# Reading an antibody interface with PRTRC system protein C

The starting design is an antibody Fv that sits against a loop and the adjoining helical region of PRTRC system protein C from Comamonadaceae. All structures and outcomes here are model predictions, untested by experiment.

Target: MALIAKTISRTFKFNGMTLADPSPEMDMETVKRFYANQYPELLNSVVEGPVTKGTVSTYTFIRAVGAKG

Starting design: VH: QVQLVQSGAEVKKPGSSVKVSCKASGGSSSYYLISWVRQAPGQGLEWMGGILEKLGMPNYAQKFQGRVTITADESTSTAYMELSSLRSEDTAVYYCARARLGKKGFSMDVWGKGTTVTVSS VL: QSVLTQPPSVSAAPGQKVTISCSGSSSNNGHPEFSWYQQLPGTAPKLLIYDNNKRPSGIPDRFSGSKSGTSATLGITGLQTGDEADYYCGTDDYNGAMIPVFGGGTKLTVL

The predicted pose of the binder on its target:
């Protein structure tokens, strides 16, 4: 069974929530801005990751202050 | 190639609601945002809200929060905008537009022809 | 929410050049990318410029865009009577959140 390493989808995590990818072209800062109307605290976050499992790369938005907890 | 086909003109009384449809034809399976923009007579463009159609995720301009409901039916490639508690100042042309979601932002690259809504007593 | 300010009107003769300004918020957290829309009389708006300076297919190169800080400029050279229209700039403006905003529009008269 071959891995399909060239077809990687993205997903995003914030405060335990999973957020869908708005568009594959969108960069990380722009994904934050897309969701920031619903979640204004995202504007003060940093992006960690990705952590890739199979064909899914997961990016995590973490608040900037002491964020690694 | 993509066309946005809107429902026809409407004449409404104050206090009622209007629901405008916007059907995408010739479209692909790409992720896109369908936005609603209105233009009162002799006035500029005013964004009302939008929906990421594939995900069913609406977003509303603060001015219209509580009066506007934006929905999508993915199976028919149709978005809807419903504006309630109509007033005479809601008389306008209502456009739907597809937003291209690029690397750093968006632009509205395809527009419907508009739906004229007239609110008169 | 940021306001995009455009002059209400500009005019120039056929064959000349005109620029239309779009002044955004002085905020350092606004959206960096501008778009421009042309609205010919009685028609829906049409995208002219996206990502500050890029033209969609079918838009002639006499339309150009540029950005400086929080302000944008639409340039139109070789003016034609068919360019007589309303022109709107657009961006998002809510402290970095992606919330679309249009300028008030500029009426171009070609005399």
């Amino acid at each position: 069974m071959a891995l399909i390493a060239k077809t990687i989808s993205r997903t995003f995590k914030f405060n335990g929530m999973t957020l869908a990818d708005p568009s594959p072209e969108m960069d990380m800062e722009t994904v934050k801005r897309f969701y920031a109307n619903q979640y204004p605290e995202l504007l003060n976050s940093v992006v960690e990751g990705p952590v890739t499992k199979g064909t899914v790369s997961t990016y995590t938005f973490i608040r900037a202050v002491g964020a690694k907890g | 190639q993509v066309q946005l086909v809107q429902s026809g003109a409407e004449v409404k009384k104050p206090g009622s609601s209007v629901k405008v449809s916007c059907k995408a034809s010739g479209g692909s399976s790409s992720y896109y945002l369908i936005s609603w923009v209105r233009q009162a007579p002799g006035q500029g463009l005013e964004w009302m809200g939008g929906i990421l159609e594939k995900l069913g995720m609406p977003n509303y301009a603060q001015k219209f929060q509580g009066r506007v409901t934006i929905t999508a039916d993915e199976s028919t490639s149709t978005a809807y905008m419903e504006l309630s508690s109509l007033r005479s100042e809601d008389t306008a042309v209502y456009y739907c537009a597809r937003a291209r979601l690029g690397k750093k932002g968006f632009s509205m690259d395809v527009w419907g022809k508009g739906t004229t809504v007239t609110v008169s007593s | 929410q940021s306001v995009l300010t455009q002059p209400p009107s500009v005019s120039a003769a056929p064959g000349q050049k005109v620029t239309i300004s779009c002044s955004g918020s002085s905020s350092n957290n606004g959206h960096p990318e501008f778009s421009w829309y042309q609205q010919l009389p009685g028609t829906a708006p049409k995208l002219l410029i996206y990502d500050n300076n890029k033209r969609p297919s079918g838009i002639p190169d006499r339309f150009s865009g540029s950005k400086s800080g929080t302000s944008a400029t639409l340039g139109i050279t070789g003016l034609q009577t068919g360019d007589e229209a309303d022109y709107y700039c657009g961006t998002d403006d809510y402290n970095g959140a992606m919330i679309p905003v249009f300028g008030g529009g500029t009426k171009l008269t070609v005399l």

Numbering is sequential along each chain. H: and L: mark the antibody's heavy and light chains, and target residues have no prefix.

H:Y31, H:L55 and H:L101 cover the target loop, which runs from A20 to D27, while H:K103 and H:K104 hold D27. CDR-H2 also reaches the helix at F34, Y35 and N37. CDR-L3 lies along this helix, with L:M98 nestled against M26, R33 and F34.

## CDR-L3 and CDR-H3 around the helix

L:M98L gives a predicted gain. Leucine keeps the backbone hydrogen bond with R33 and the contacts with R33 and F34, but trades M26 for T30. Its shorter, branched side chain may fit the helix more snugly. This variant becomes the parent sequence.

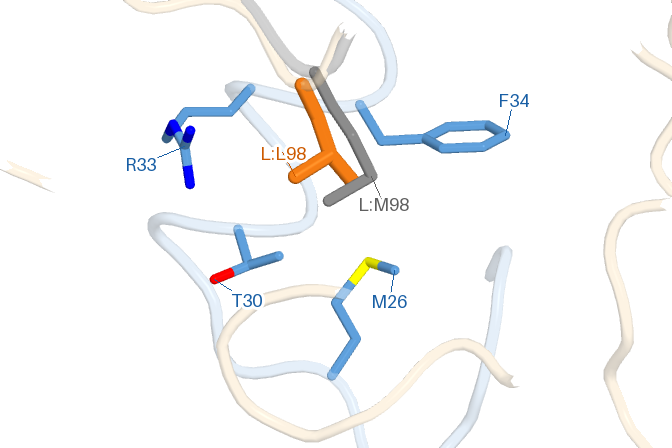
L:M98L beside M26, T30, R33 and F34, with the old side chain gray, the new one orange and target residues blue. Each close-up shows one of several predicted models, with close polar atoms joined by dashes; a bond that most other predictions lack is treated as absent in the text.

With H:K104N + L:L98R + L:I99L, predicted affinity falls. The salt bridge to D27 disappears, L:R98 loses F34, and L:L99 only grazes N37. Placing arginine beside the positive R33 may also cost something, but these effects cannot be separated.

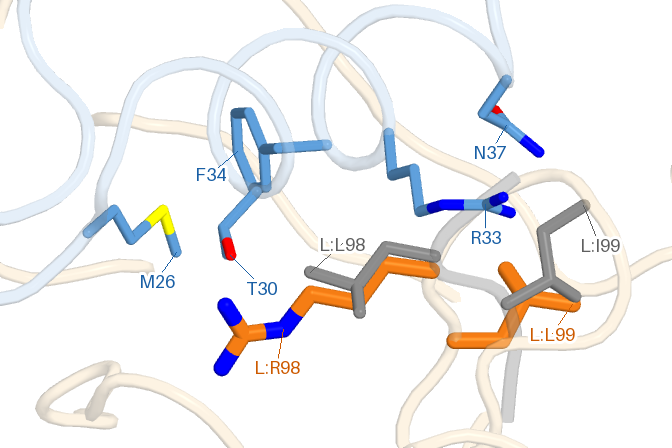
L:L98R + L:I99L with M26, T30, R33, F34 and N37.

L:G96I brings a predicted loss. The position gives up its backbone hydrogen bond to R33, although L:Y94 gains one. A bulky, branched residue may distort this part of the loop.

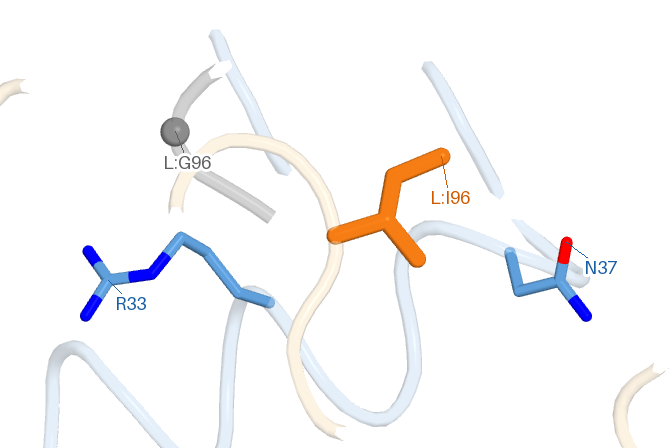
L:G96I near R33 and N37, with the old binder laid onto the new pose.

L:G96P also lowers predicted affinity. Proline keeps the bond to R33 and reaches L43, while L:L98 loses T30. That bond alone therefore cannot explain the preference for glycine, whose small size or backbone freedom may be what counts.

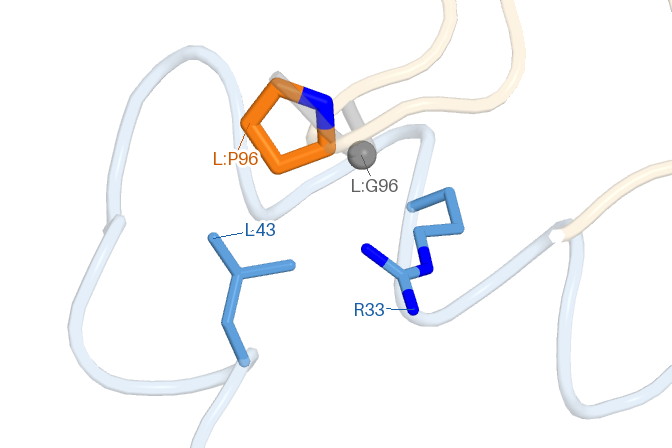
L:G96P beside R33 and L43.

L:L98T causes a large predicted loss. The variant cannot be placed reliably on the target, so its contacts are unknown. Threonine is plausibly too small and polar to replace leucine against T30, R33 and F34.

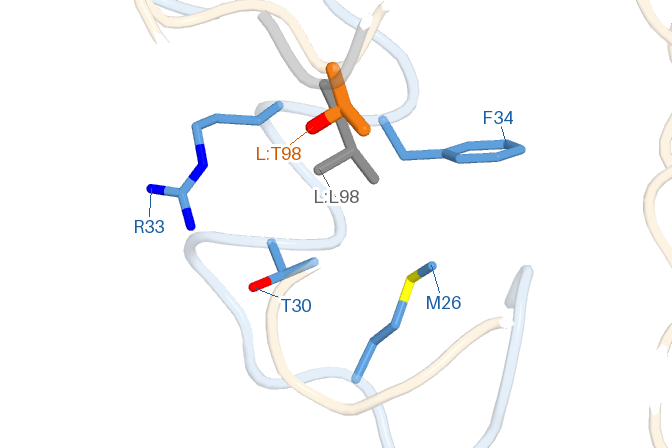
L:L98T with M26, T30, R33 and F34.

Predicted affinity falls sharply with H:K103L + H:G105I + L:G96L. H:L103 still touches D27 but lacks the backbone hydrogen bonds to D27 and T30. H:I105 finds no lasting partner, and L:L96 loses the bond to R33. Replacing two glycines may reshape both loops, though no single mutation can be blamed.

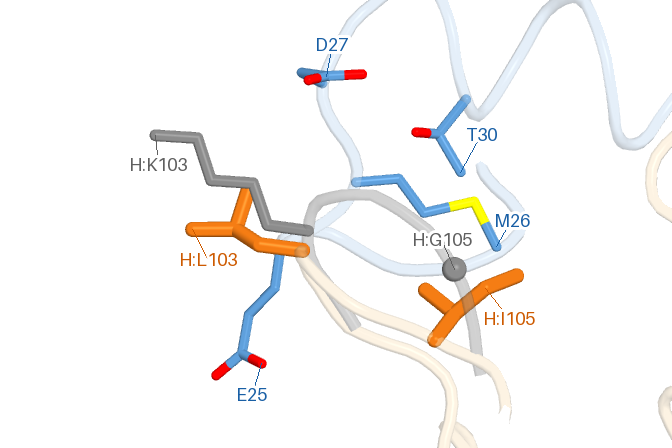
H:K103L + H:G105I near E25, M26, D27 and T30.

H:L55I + L:G96S + L:L98I yields a predicted loss. H:I55 still meets A20 and L:S96 still bonds to R33, but L:I98 loses T30. New L:Y94 contacts with T30 and R33 apparently do not compensate for the altered branching or the missing glycine. The parent sequence still carries only L:M98L.

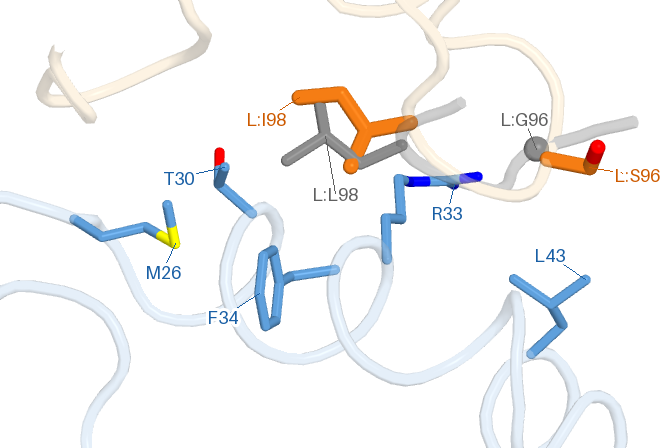
L:L98I + L:G96S with M26, T30, R33, F34 and L43.

## The F34 and Y35 patch and its surroundings

H:L52I + L:D93Q leaves predicted affinity about level and is not kept. Isoleucine covers P22 and F34 as leucine does, and L:Q93, like the aspartate, only brushes R33. Preserved packing and a peripheral change fit this neutral result.

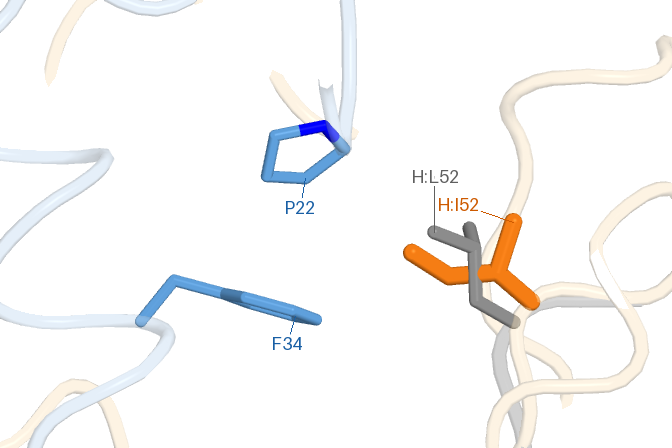
H:L52I beside P22 and F34.

Predicted affinity rises with H:M57I + H:G102R + L:N95S, and all three enter the parent sequence. H:I57 keeps Y35 but releases F34, which H:L33 now touches. Hydrogen bonds appear from the H:Y60 backbone to N37 and from L:Y94 to T30, while L:L98 loses T30. H:R102 and L:S95 hardly touch the target, although arginine may suit the nearby acidic E25. The benefit may come from a general resettling of the interface, and no one mutation can take the credit.

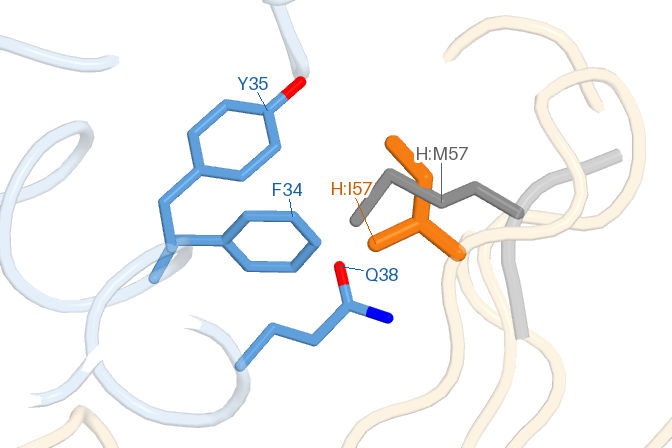
H:M57I with F34, Y35 and Q38.

H:K104L + L:A97N produces a large predicted loss. L:N97 keeps alanine's contacts with A36 and N37, but leucine cannot form the D27 salt bridge, and H:L101 loses its contact with P22 and its bond to S23. Both variants that replace H:K104 fare worse, suggesting that its charge matters, though neither isolates it.

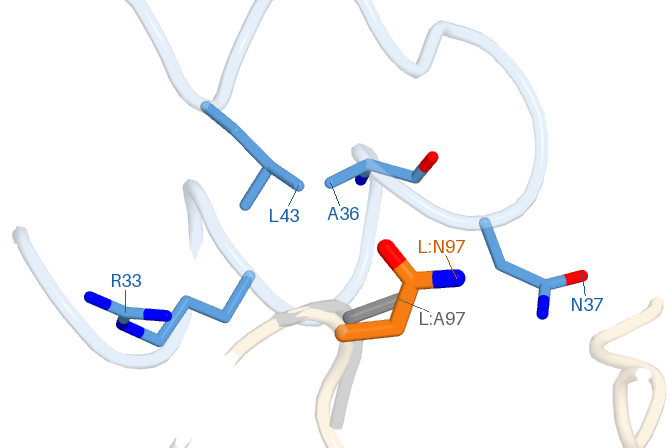
L:A97N among R33, A36, N37 and L43.

Predicted affinity holds roughly steady with L:Y94F + L:A97G, which is not carried forward. Phenylalanine still rests on T30 and R33 but lacks the hydroxyl to bond with T30, and glycine largely lets go of A36 and N37. The heavy chain loses some contacts but forms others with F34, N37 and Q38, which may balance the cost.

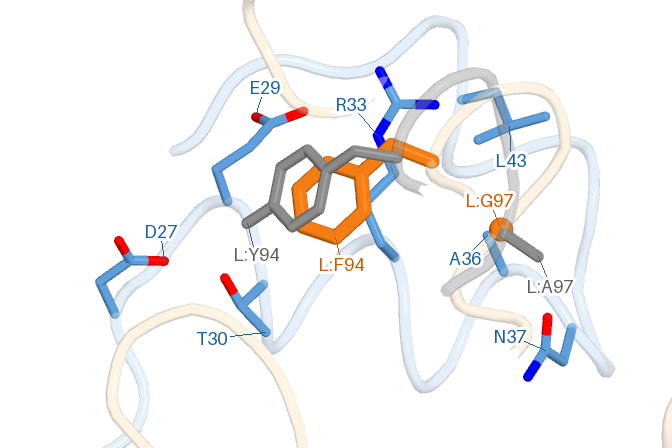
L:Y94F + L:A97G near T30, R33, A36 and N37.

H:I57M + L:S95N + L:L98M restores three starting residues and gives a predicted loss. L:M98 regains M26 and F34, but the contact of H:L33 with F34 vanishes, as do the bonds from H:Y60 to N37 and L:Y94 to T30. H:G102R, the only mutation left, is thus not enough to match the parent sequence.

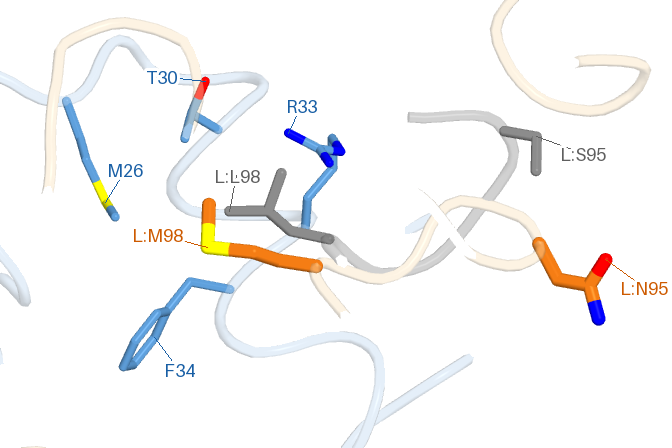
L:L98M + L:S95N with M26, T30, R33 and F34.

## The target loop and the interface rim

H:K54R + H:P58A raises predicted affinity, and both join the parent sequence. Where lysine has no stable partner, H:R54 bonds to the backbone of D21 and P22, a job suited to arginine's several hydrogen-bond donors. H:A58 gains a backbone bond to Q38, perhaps because removing proline frees the backbone and its amide. H:I57 also reaches F34. Either mutation, or both, could be responsible.

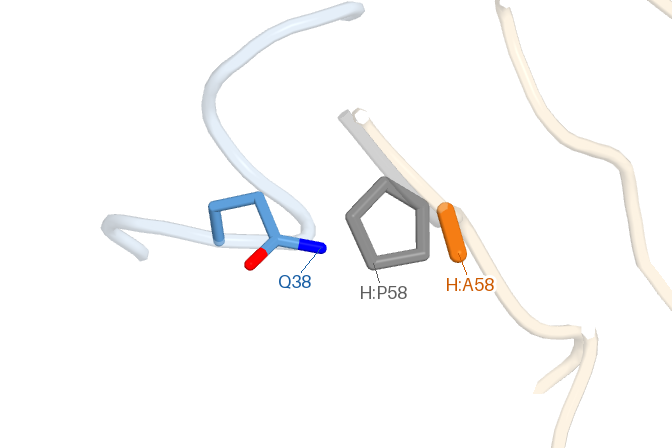
H:P58A beside Q38.

A predicted loss follows H:L101N. Leucine spans P22, S23 and M26, whereas asparagine keeps only S23, although H:F106 picks up M26 and F34. A polar amide probably suits the proline and methionine surfaces poorly.

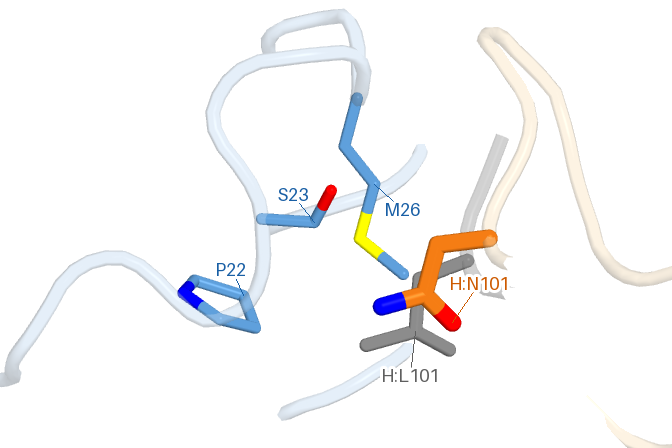
H:L101N with P22, S23 and M26.

H:L101M leaves predicted affinity essentially unchanged, so leucine stays. Methionine preserves the contacts with P22, S23 and M26. H:F106 gains the same partners as in the asparagine variant, which points to hydrophobic coverage by this position as the difference.

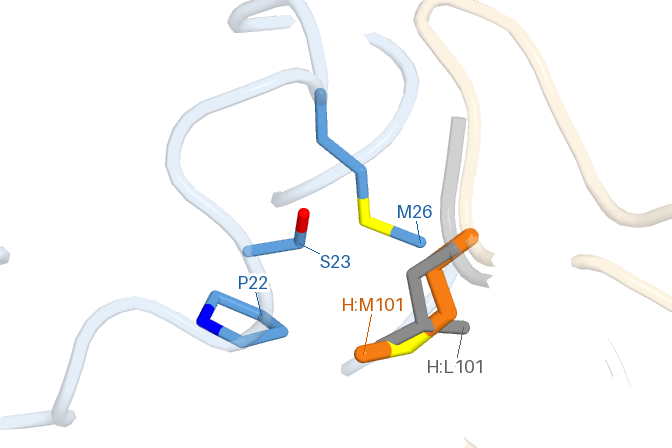
H:L101M with P22, S23 and M26.

With H:L55S, predicted affinity falls. Serine scarcely reaches A20, H:R54 loses its bond to P22, and H:I57 loses F34. Leucine's bulk may both cover A20 and steady its CDR-H2 neighbours.

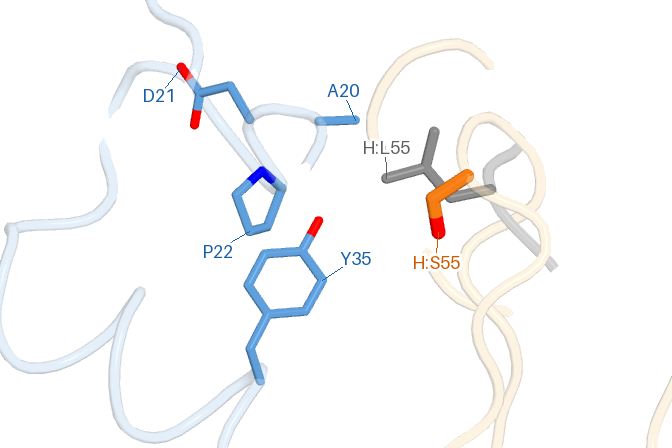
H:L55S near A20, D21, P22 and Y35.

H:E53S + L:Y94F + L:A97G results in a predicted loss. Neither H:E53 nor H:S53 holds a lasting target contact. L:F94 retains only R33, and L:G97 swaps packing against A36 and N37 for a backbone bond to R33. Several heavy-chain contacts with F34 and N37 also go. The same light-chain pair is neutral in an earlier parent sequence, so the cause could be H:E53S or the changed background.

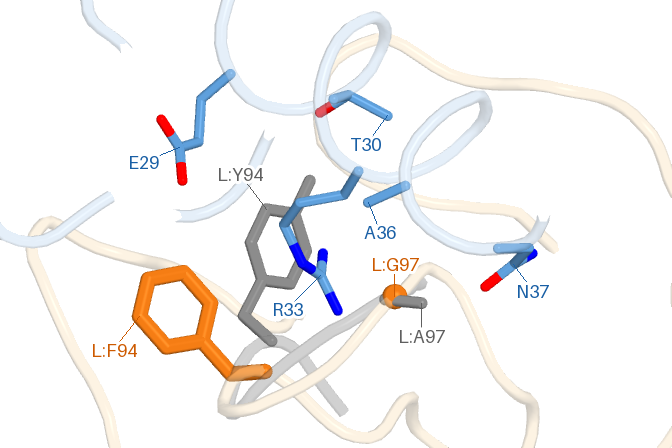
L:Y94F + L:A97G with E29, T30, R33, A36 and N37.

## The whole interface

The best design carries H:K54R + H:M57I + H:P58A + H:G102R + L:N95S + L:M98L. It shows a large predicted gain over the start, with moderate confidence in the modelled interface.

Its sequence: VH: QVQLVQSGAEVKKPGSSVKVSCKASGGSSSYYLISWVRQAPGQGLEWMGGILERLGIANYAQKFQGRVTITADESTSTAYMELSSLRSEDTAVYYCARARLRKKGFSMDVWGKGTTVTVSS VL: QSVLTQPPSVSAAPGQKVTISCSGSSSNNGHPEFSWYQQLPGTAPKLLIYDNNKRPSGIPDRFSGSKSGTSATLGITGLQTGDEADYYCGTDDYSGALIPVFGGGTKLTVL

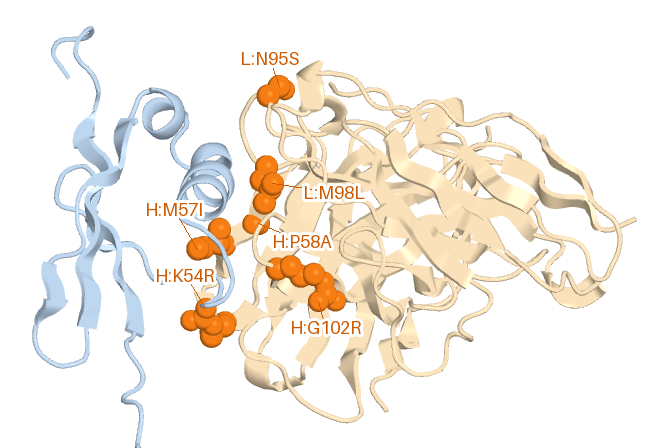
The final complex, with the target pale blue, the binder pale orange and side chains that differ from the start as orange spheres.

Along the helix, the predictions favor leucine at L:98 against T30, R33 and F34, with glycine at L:96 and backbone hydrogen bonds from both to R33. Hydrophobic residues at H:33, H:52 and H:57 cover the F34 and Y35 patch. On the target loop, they favor leucine at H:55 and leucine or methionine at H:101.

Around this core, the favored design has lysine at H:104 paired with D27, the H:K103 backbone bonded to D27 and T30, arginine at H:54 reaching the loop backbone, and alanine at H:58 beside Q38. These preferences rest on combined mutations and are less certain. The predictions argue against polar residues at L:98, H:55 or H:101, against replacing L:G96, and probably against removing the positive charge that faces D27.